The target is a DUF4065 domain-containing protein from Lactobacillaceae.

Target sequence: MLDVFEIVNWLRVKNYDDLKQGKSHRELTQLRTMKLLYYMQAASLVVRQEPLFSAPIKAWKYGPVVAAVHGRYNGHREIVGTISQKDRNDFAKIQNIPSIAALSNKICVTYHNTNDSELVSHTYNEMPWQVADQSTEITKH

Starting minibinder: SDDDDRIIIRFRFRRRGDDDWELTITVRFRDDDGRLQTRSRTFDGPTVERVGDRDDPRYLVRARIGPDPDPANQFIVELPIDN

This is the structural model for those sequences.
């Protein structure tokens, strides 16, 4: 289990390098970071059978939020800025944990072309395991 | 963009009774051998609360990650309301 800021720094370093390489055209935002953390935690709970980080994800009117991360970057829409040696050390730590690095990269690839407003879209209906879809009726009716 | 590196995450809720909910999270991904894998995990006892504005209500489901009631062990899923 990681400190949530190690994951945030992994995201910041990845985005910084992607911007320099032309693989991305927009600096990572606080809003996008929260949504990526949300999906990473969900995937970890299933694929790795354990949480990726222990910091709570809380409900906020604009979606899921990790309060510690919001506090750290309060007042800043973008969170990358300059990359320190500590940020690079946090990146390397995660790269040395193949299961976490693979999961985190898959999340970034999957949502690369999804704009921030669409990122927390939940898909209920197209799974081969459709029997449980009755649970969505509180959202429709 | 590498479709083989994508991951699909789906959230399903089942109501079993009044205030008795079950959350299933399902993940589909390709493993290191390129094989398509599907994994699921079910969480008991999510609570449901309504959030958002009266004109754009949404539902928030909190699922407990384990037996510990500590908020740090709670996972939050947000459901949009569809017509």
């Amino acid at each position: 289990m990681l400190d949530v800021f190690e994951i945030v720094n992994w995201l910041r370093v990845k985005n910084y390098d992607d911007l320099k390489q032309g693989k991305s055209h927009r600096e990572l935002t606080q809003l996008r970071t929260m949504k990526l953390l949300y999906y990473m935690q969900a995937a970890s709970l299933v694929v790795r059978q354990e949480p990726l980080f222990s910091a709570p994800i809380k409900a906020w009117k604009y979606g899921p939020v990790v309060a510690a991360v919001h506090g750290r970057y309060n007042g800043h829409r973008e969170i990358v800025g300059t990359i320190s040696q500590k940020d690079r050390n946090d990146f390397a730590k995660i790269q040395n944990i193949p299961s976490i690095a693979a999961l985190s990269n898959k999340i970034c690839v999957t949502y690369h072309n999804t704009n921030d407003s669409e990122l927390v879209s939940h898909t209920y209906n197209e799974m081969p395991w459709q029997v449980a879809d009755q649970s969505t009726e509180i959202t429709k009716h | 963009s590498d479709d083989d590196d994508r991951i699909i995450i789906r959230f399903r809720f089942r109501r079993r009774g009044d205030d008795d909910w079950e959350l299933t999270i399902t993940v589909r991904f390709r493993d290191d051998d390129g094989r398509l894998q599907t994994r699921s995990r079910t969480f008991d006892g999510p609570t449901v609360e309504r959030v958002g504005d009266r004109d754009d209500p949404r539902y928030l489901v909190r699922a407990r990650i384990g037996p510990d009631p500590d908020p740090a062990n709670q996972f939050i899923v947000e459901l949009p309301i569809d017509n």

All structures and binding effects here are computed predictions, not laboratory measurements.

## Variant 1: F29Y/E78H

Binder F29 rests against target V47 and K106, and binder E78 against target G63. In this binder, F29Y/E78H is predicted to boost binding, so it becomes the parent for the next edits.

Both new residues keep the same partners. Elsewhere, binder R58 gains a hydrogen bond to target Y124, but the contacts don't show which edit helps.

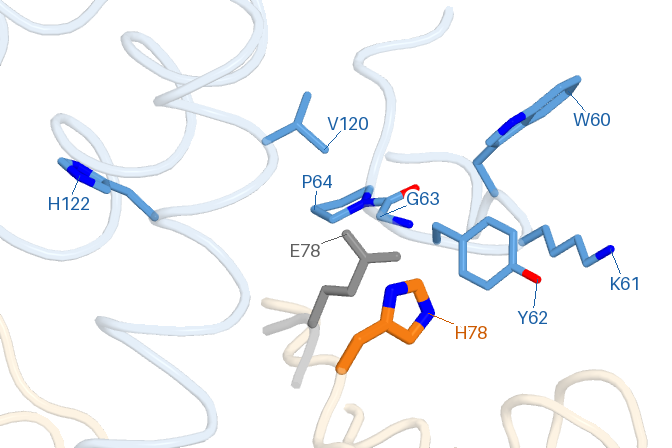
E78H near target G63 and P64, with the old side chain gray, the new one orange and target residues blue. These views use one predicted model apiece and draw its polar contacts as dashes; only those that persist from model to model count as bonds in the text.

## Variant 2: F13L/H78E

Binder F13, on strand 1, touches target I138, while H78, here reverting to glutamate, touches target G63. Modelled engagement improves, and this becomes the parent.

L13 has no stable partner, and E78 meets target P64. The binder repositions, bringing its I25 against target A42 and letting its A72 backbone hydrogen-bond to target S54 and A55. The benefit may come from this overall fit.

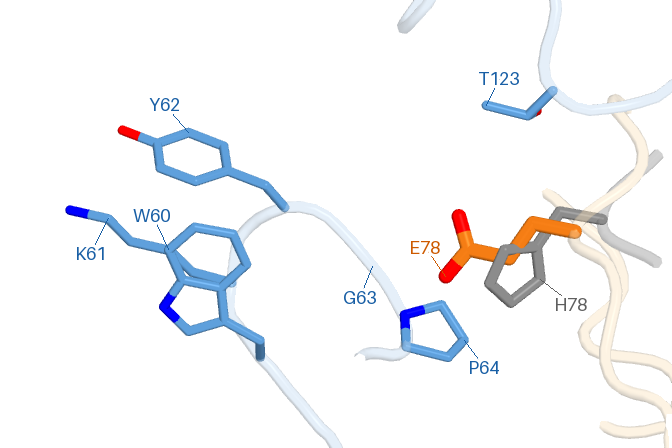
H78E beside target G63 and P64.

## Variant 3: E78S/L79R

On binder strand 6, E78 and L79 lie against target P64 and Y124, respectively. With E78S/L79R, the target is expected to find the binder an essentially unchanged partner, so the parent stays.

S78 only grazes target E126, and R79 hydrogen-bonds to target Q130. Binder A72 loses its hydrogen bonds as the pose moves, so gains and losses may cancel.

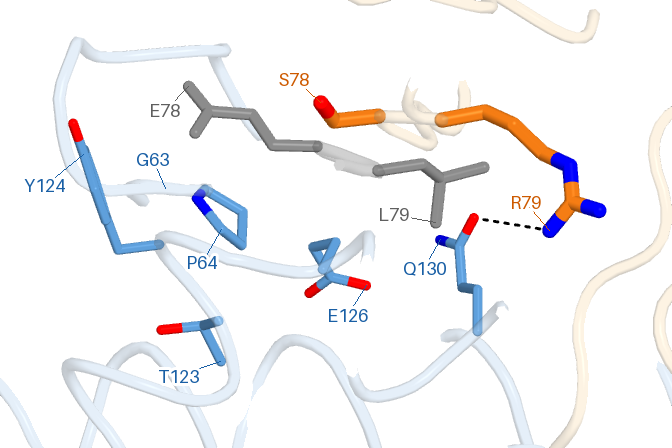
E78S/L79R with target P64, Y124, E126 and Q130.

## Variant 4: F43I/I76F

Binder F43, on strand 3, contacts target L45, and binder I76 contacts target I57 and P64. F43I/I76F reduces predicted binding and is dropped.

F76 spreads across target I57, K58, A59 and P64, and its backbone hydrogen-bonds to target Y38, but I43 loses L45. Removing the ring at 43 may cost more than the new ring supplies, though the pose also changes.

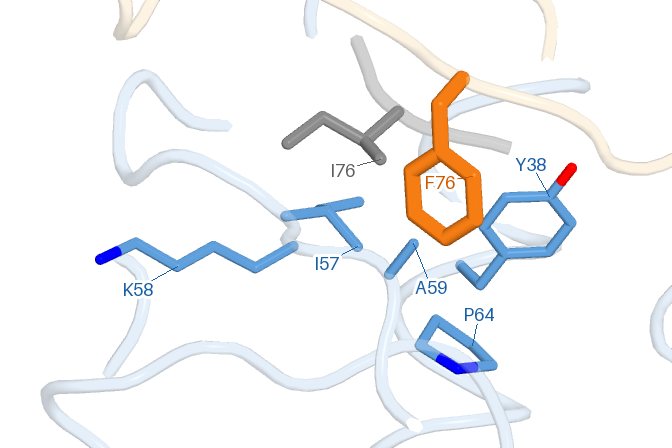
I76F among target Y38, I57, K58, A59 and P64.

## Variant 5: I9R/I81E

Binder I9, on strand 1, sits against target Y39, while loop residue I81 has no lasting contact. Computed engagement falls far below the parent's, and neither edit is kept.

The variant cannot be placed reliably on the target. Forcing a charge into a nonpolar contact at 9 is a plausible cause, but I81E could contribute.

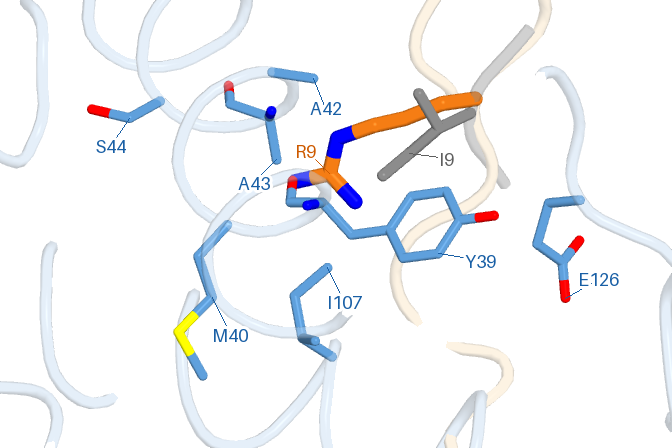
I9R near target Y39, A42 and A43, with the variant overlaid on the parent's pose.

## Variant 6: S40W/I65D

Binder S40 skims target V46, and the binder's loop residue I65 leans on target L45. With S40W/I65D, the target should find a looser partner according to the prediction, so the parent stands.

W40 still only skims V46, and D65 loses contact in a shifted pose. Aspartate is a poor match for leucine, making lost hydrophobic packing the likelier explanation.

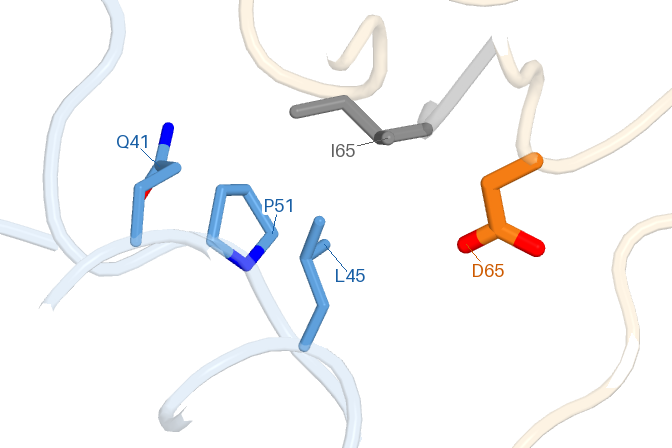
I65D near target Q41, L45 and P51.

## Variant 7: I8V/R10V

On binder strand 1, I8 brushes target E126 and R10 contacts target E137. I8V/R10V does not appreciably alter predicted binding and is not carried forward.

The binder moves, and both valines only just reach target P128. Neither original side chain seems essential.

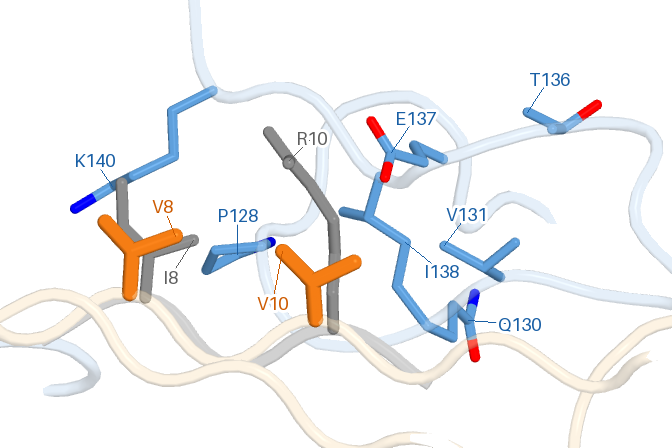
I8V/R10V near target P128 and E137.

## Variant 8: R64N/I76P

Binder R64, on strand 5, has no stable target contact, while I76 touches target I57 and P64. Modelled engagement improves, making this the new parent.

N64 stays off the target. P76 keeps I57 and gains a backbone hydrogen bond to target Y38. In the shifted pose, binder R10 and T26 reach target W129, and binder F75 reaches I57. Proline may steady a useful backbone shape, although its effect isn't separated from that of R64N.

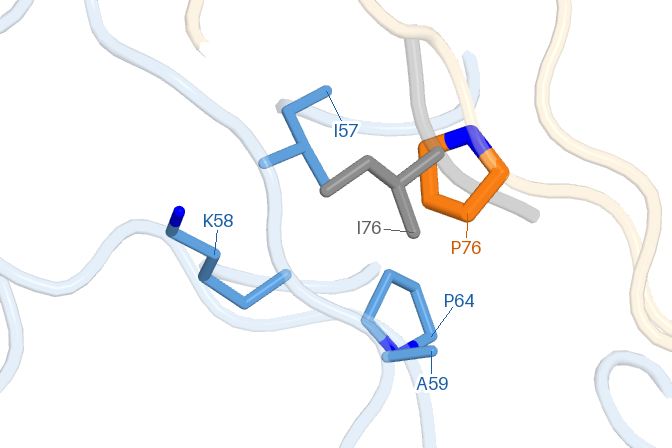
I76P beside target I57, K58, A59 and P64.

## Variant 9: P76V/L79R

Binder P76 engages target Y38 and I57, while L79 now has no steady partner. With P76V/L79R, the target is predicted to find a looser partner, and the pair is dropped.

V76 touches target I57, K58 and A59 but lacks the Y38 bond. R79 contacts target W129, which binder R10 and T26 leave. L79R is tolerated in variant 3, which tentatively points to P76V, though the parents differ.

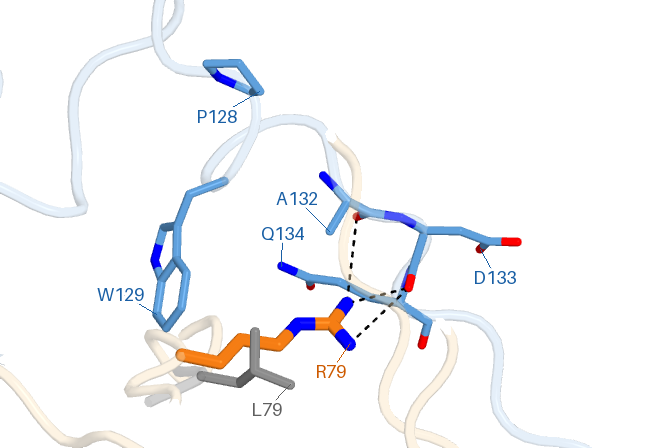
L79R near target P128, W129 and A132.

## Variant 10: I25T/R58L

Binder I25, on strand 2, meets target V46, and R58, on strand 5, meets target Y124. In this binder, I25T/R58L reduces computed binding, so the parent stays.

T25 still touches V46, while L58 hardly reaches Y124. A smaller, more polar residue against valine could be responsible, as could the weakened tyrosine contact.

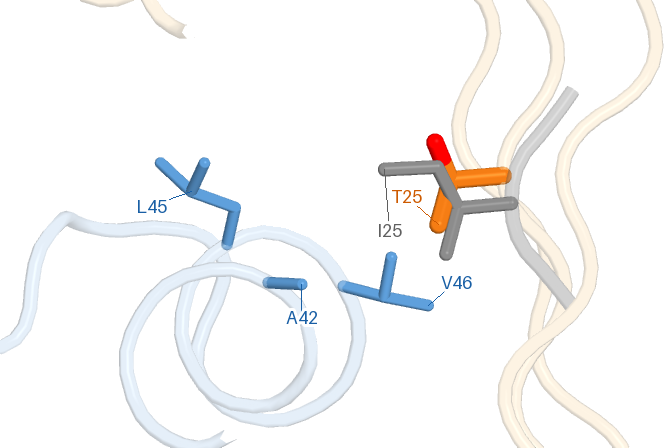
I25T facing target A42, L45 and V46.

## Variant 11: R6F/R15A

Binder R6 hydrogen-bonds to the backbone of target T110, and binder R15 grazes target A132 and D133. Predicted engagement is comparable to that of the parent, which is retained.

F6 only brushes target K106 and T110, and A15 has no stable contact. A new salt bridge from binder D5 to target K106 may offset the lost bond.

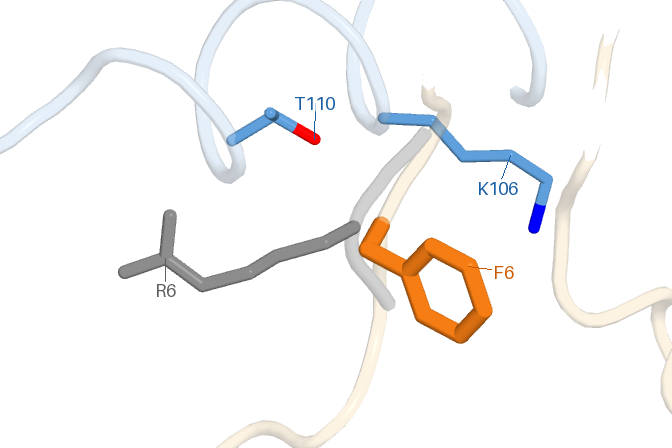
R6F beside target K106 and T110.

## Variant 12: R10E/N83Y

Binder R10 lies against target W129, and the C-terminal N83 against target V131. With R10E/N83Y, the target is expected to find much the same partner, so neither edit is kept.

Both positions lose their contacts, and binder T26 also leaves W129. Tolerance of even a charge reversal suggests these contacts contribute little.

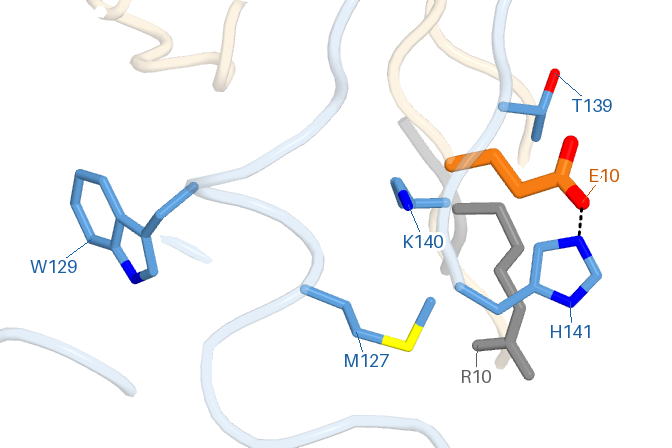
R10E near target M127, W129 and K140.

## Variant 13: R16W/R39I

Binder R16 and R39 make glancing contact with target T139 and V46, respectively. R16W/R39I leaves modelled binding about where it is, and the parent stands.

W16 skims target H141, and I39 settles against V46. That hydrophobic gain may be balanced by binder F43 leaving target L45 as the pose moves.

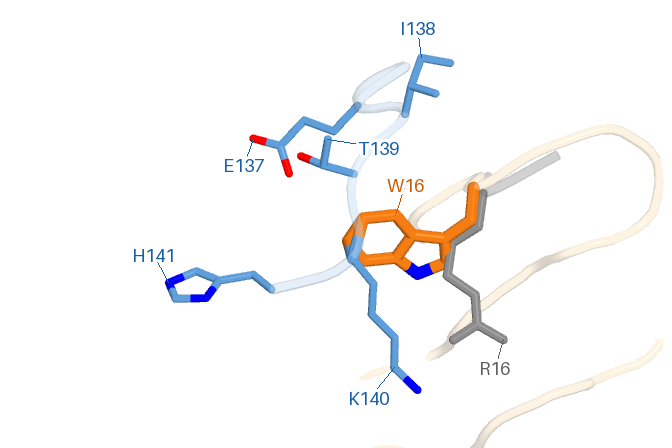
R16W near target T139 and H141.

## Variant 14: R10K/F75P

Binder R10 touches target W129, while F75, on strand 6, nestles among target Y38, Q41, A42, L45 and I57. Computed engagement drops sharply, and the variant is discarded.

K10 meets target M127, and P75 retains only I57. The binder shifts, losing its F43 contact and its P76 hydrogen bond. Since position 10 tolerates harsher edits, the likely cause is removing the aromatic ring from the target helix.

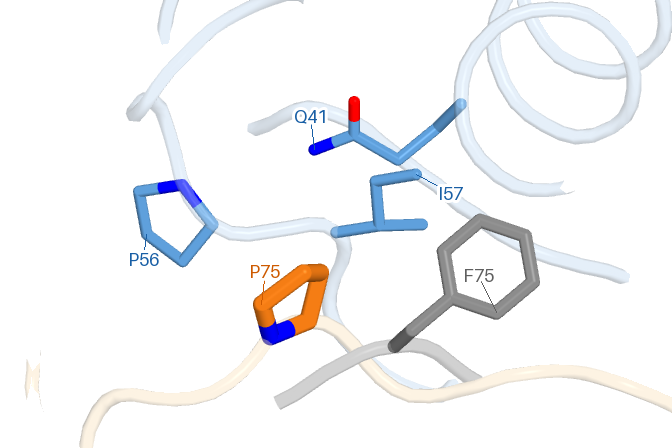
F75P near target Q41, P56 and I57, with the parent overlaid on the variant's pose.

## Variant 15: I7L/I9V

Binder I7 touches target K106 and I107, and its backbone hydrogen-bonds to target T110. Binder I9 contacts target Y39. With I7L/I9V, the target is predicted to find an equivalent partner, so the parent stays.

Those contacts survive, and L7 adds target A43, though binder R6 loses its hydrogen bond. Conservative aliphatic swaps appear to preserve the packing.

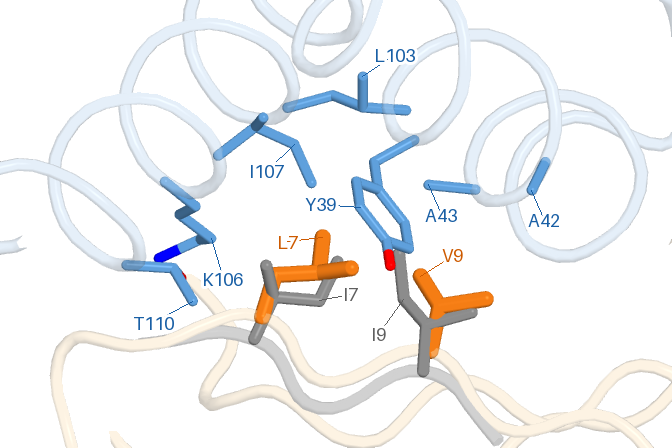
I7L/I9V among target Y39, A43, K106, I107 and T110.

## Variant 16: R41P/V77F

Binder R41, on strand 3, hydrogen-bonds to the backbone of target L45 and Q49 and rests on V46. Binder V77 grazes target Y38. R41P/V77F greatly reduces predicted binding and is dropped.

P41 keeps V46 but loses both bonds. F77 reaches target Y38 and A42, while binder F75 loses Y38 in the altered pose. Proline may distort the strand as well as remove hydrogen-bond donors, and F77 may crowd F75. Either edit could be responsible.

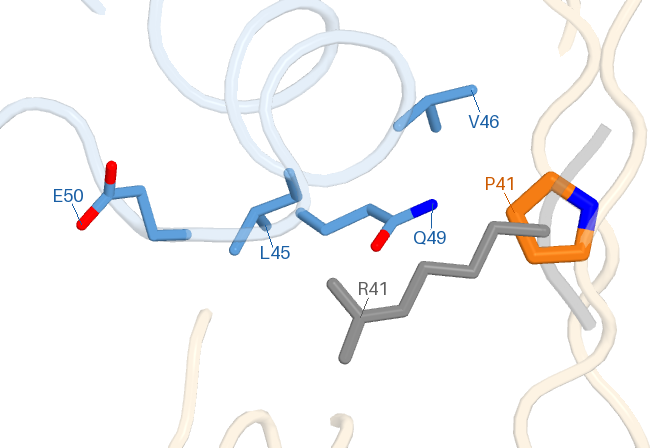
R41P beside target L45, V46, Q49 and E50.

## Variant 17: R15Q/P76F

Binder R15 brushes target A132 and D133, while P76 touches target I57 and bonds to target Y38. Modelled engagement roughly matches the parent's, so the edits aren't adopted.

Q15 has no stable contact. F76 keeps the backbone bond and covers more target surface, but binder L60 loses target A59 and binder F75 loses I57. The ring may simply take over its neighbors' work. Its tolerance here also points toward F43I as the problem in variant 4.

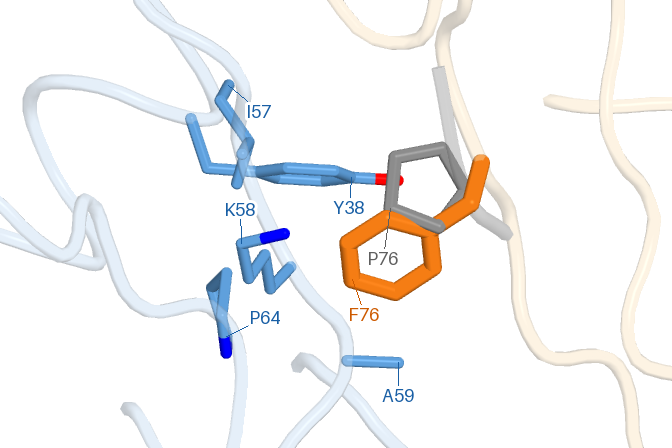
P76F among target Y38, I57, K58, A59 and P64.

## Variant 18: D5L/R10V

Binder D5 contacts target V109, and binder R10 contacts target W129. With D5L/R10V, the target is expected to find a practically unchanged partner, and the parent remains.

L5 keeps V109, while binder V10 and T26 lose W129. Again, packing against that tryptophan looks dispensable.

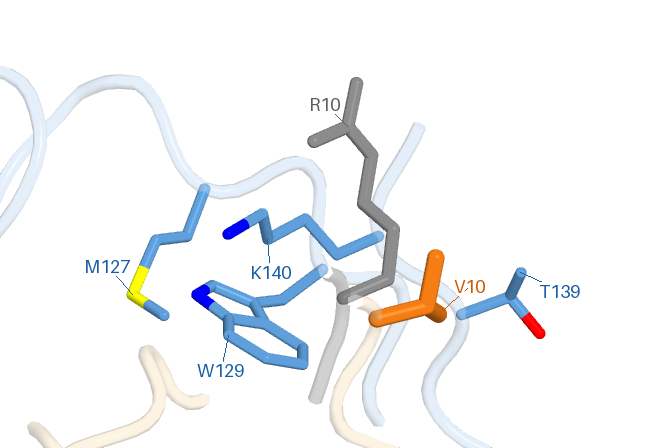
R10V near target M127 and W129.

## Variant 19: R6T/N83F

Binder R6 bonds to the backbone of target T110, and binder N83 touches target V131. R6T/N83F makes little difference to predicted binding and is not kept.

T6 rests against T110 without the hydrogen bond, and F83 has no steady partner. As in variants 11 and 12, these positions seem permissive.

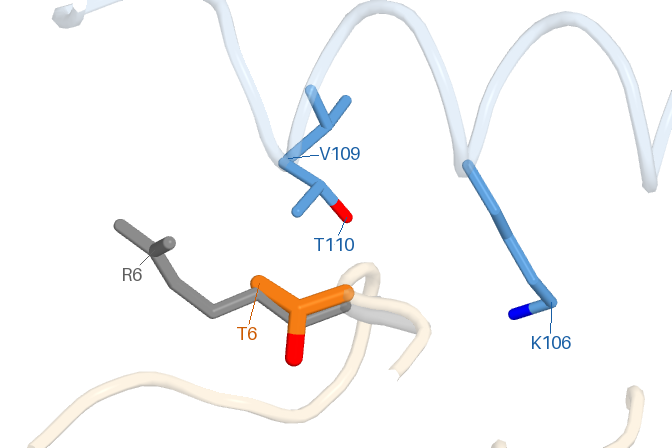
R6T beside target K106, V109 and T110.

## What this target wants

The best design overall is variant 8, which carries F13L/F29Y/R64N/I76P, with position 78 back at glutamate. Its predicted binding is far better than the starting design's, and its interface is modelled with confidence.

Final sequence: SDDDDRIIIRFRLRRRGDDDWELTITVRYRDDDGRLQTRSRTFDGPTVERVGDRDDPRYLVRANIGPDPDPANQFPVELPIDN

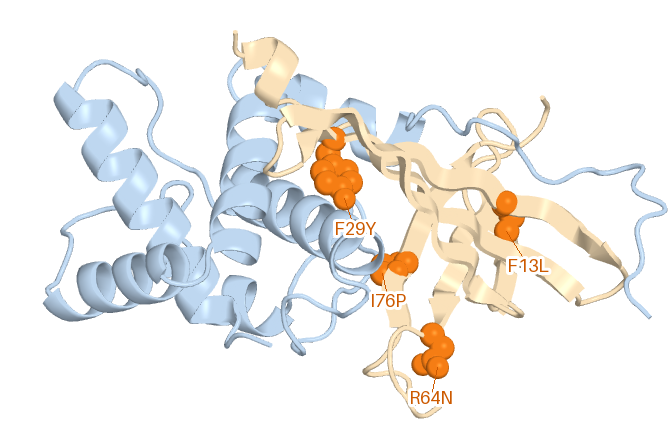
The final complex, with the target pale blue, the binder pale orange and the F13L/F29Y/R64N/I76P side chains as orange spheres.

The predictions favor a hydrophobic sheet face laid over the target's helical residues Y38 to V47. On the binder, that means an aromatic ring at 75, aliphatic residues at 7, 9, 25 and 65, and probably phenylalanine at 43. Arginine at 41 adds hydrogen bonds to the target backbone near the helix end. Binder F11 and L13 pair through their backbones with target W129 and A132 in the final model, and binder Y29 spans target V47 and K106.

At binder position 76, proline and phenylalanine fare similarly. Both allow the backbone bond to target Y38, though that bond alone doesn't guarantee a gain. Binder positions 5, 6, 10, 15, 16 and 83 accept quite different side chains without predicted benefit.

The predictions argue against charge at binder positions 9 and 65, a polar residue at 25, and proline at 41 or 75. Because every variant pairs two edits, these single-position preferences remain inferences.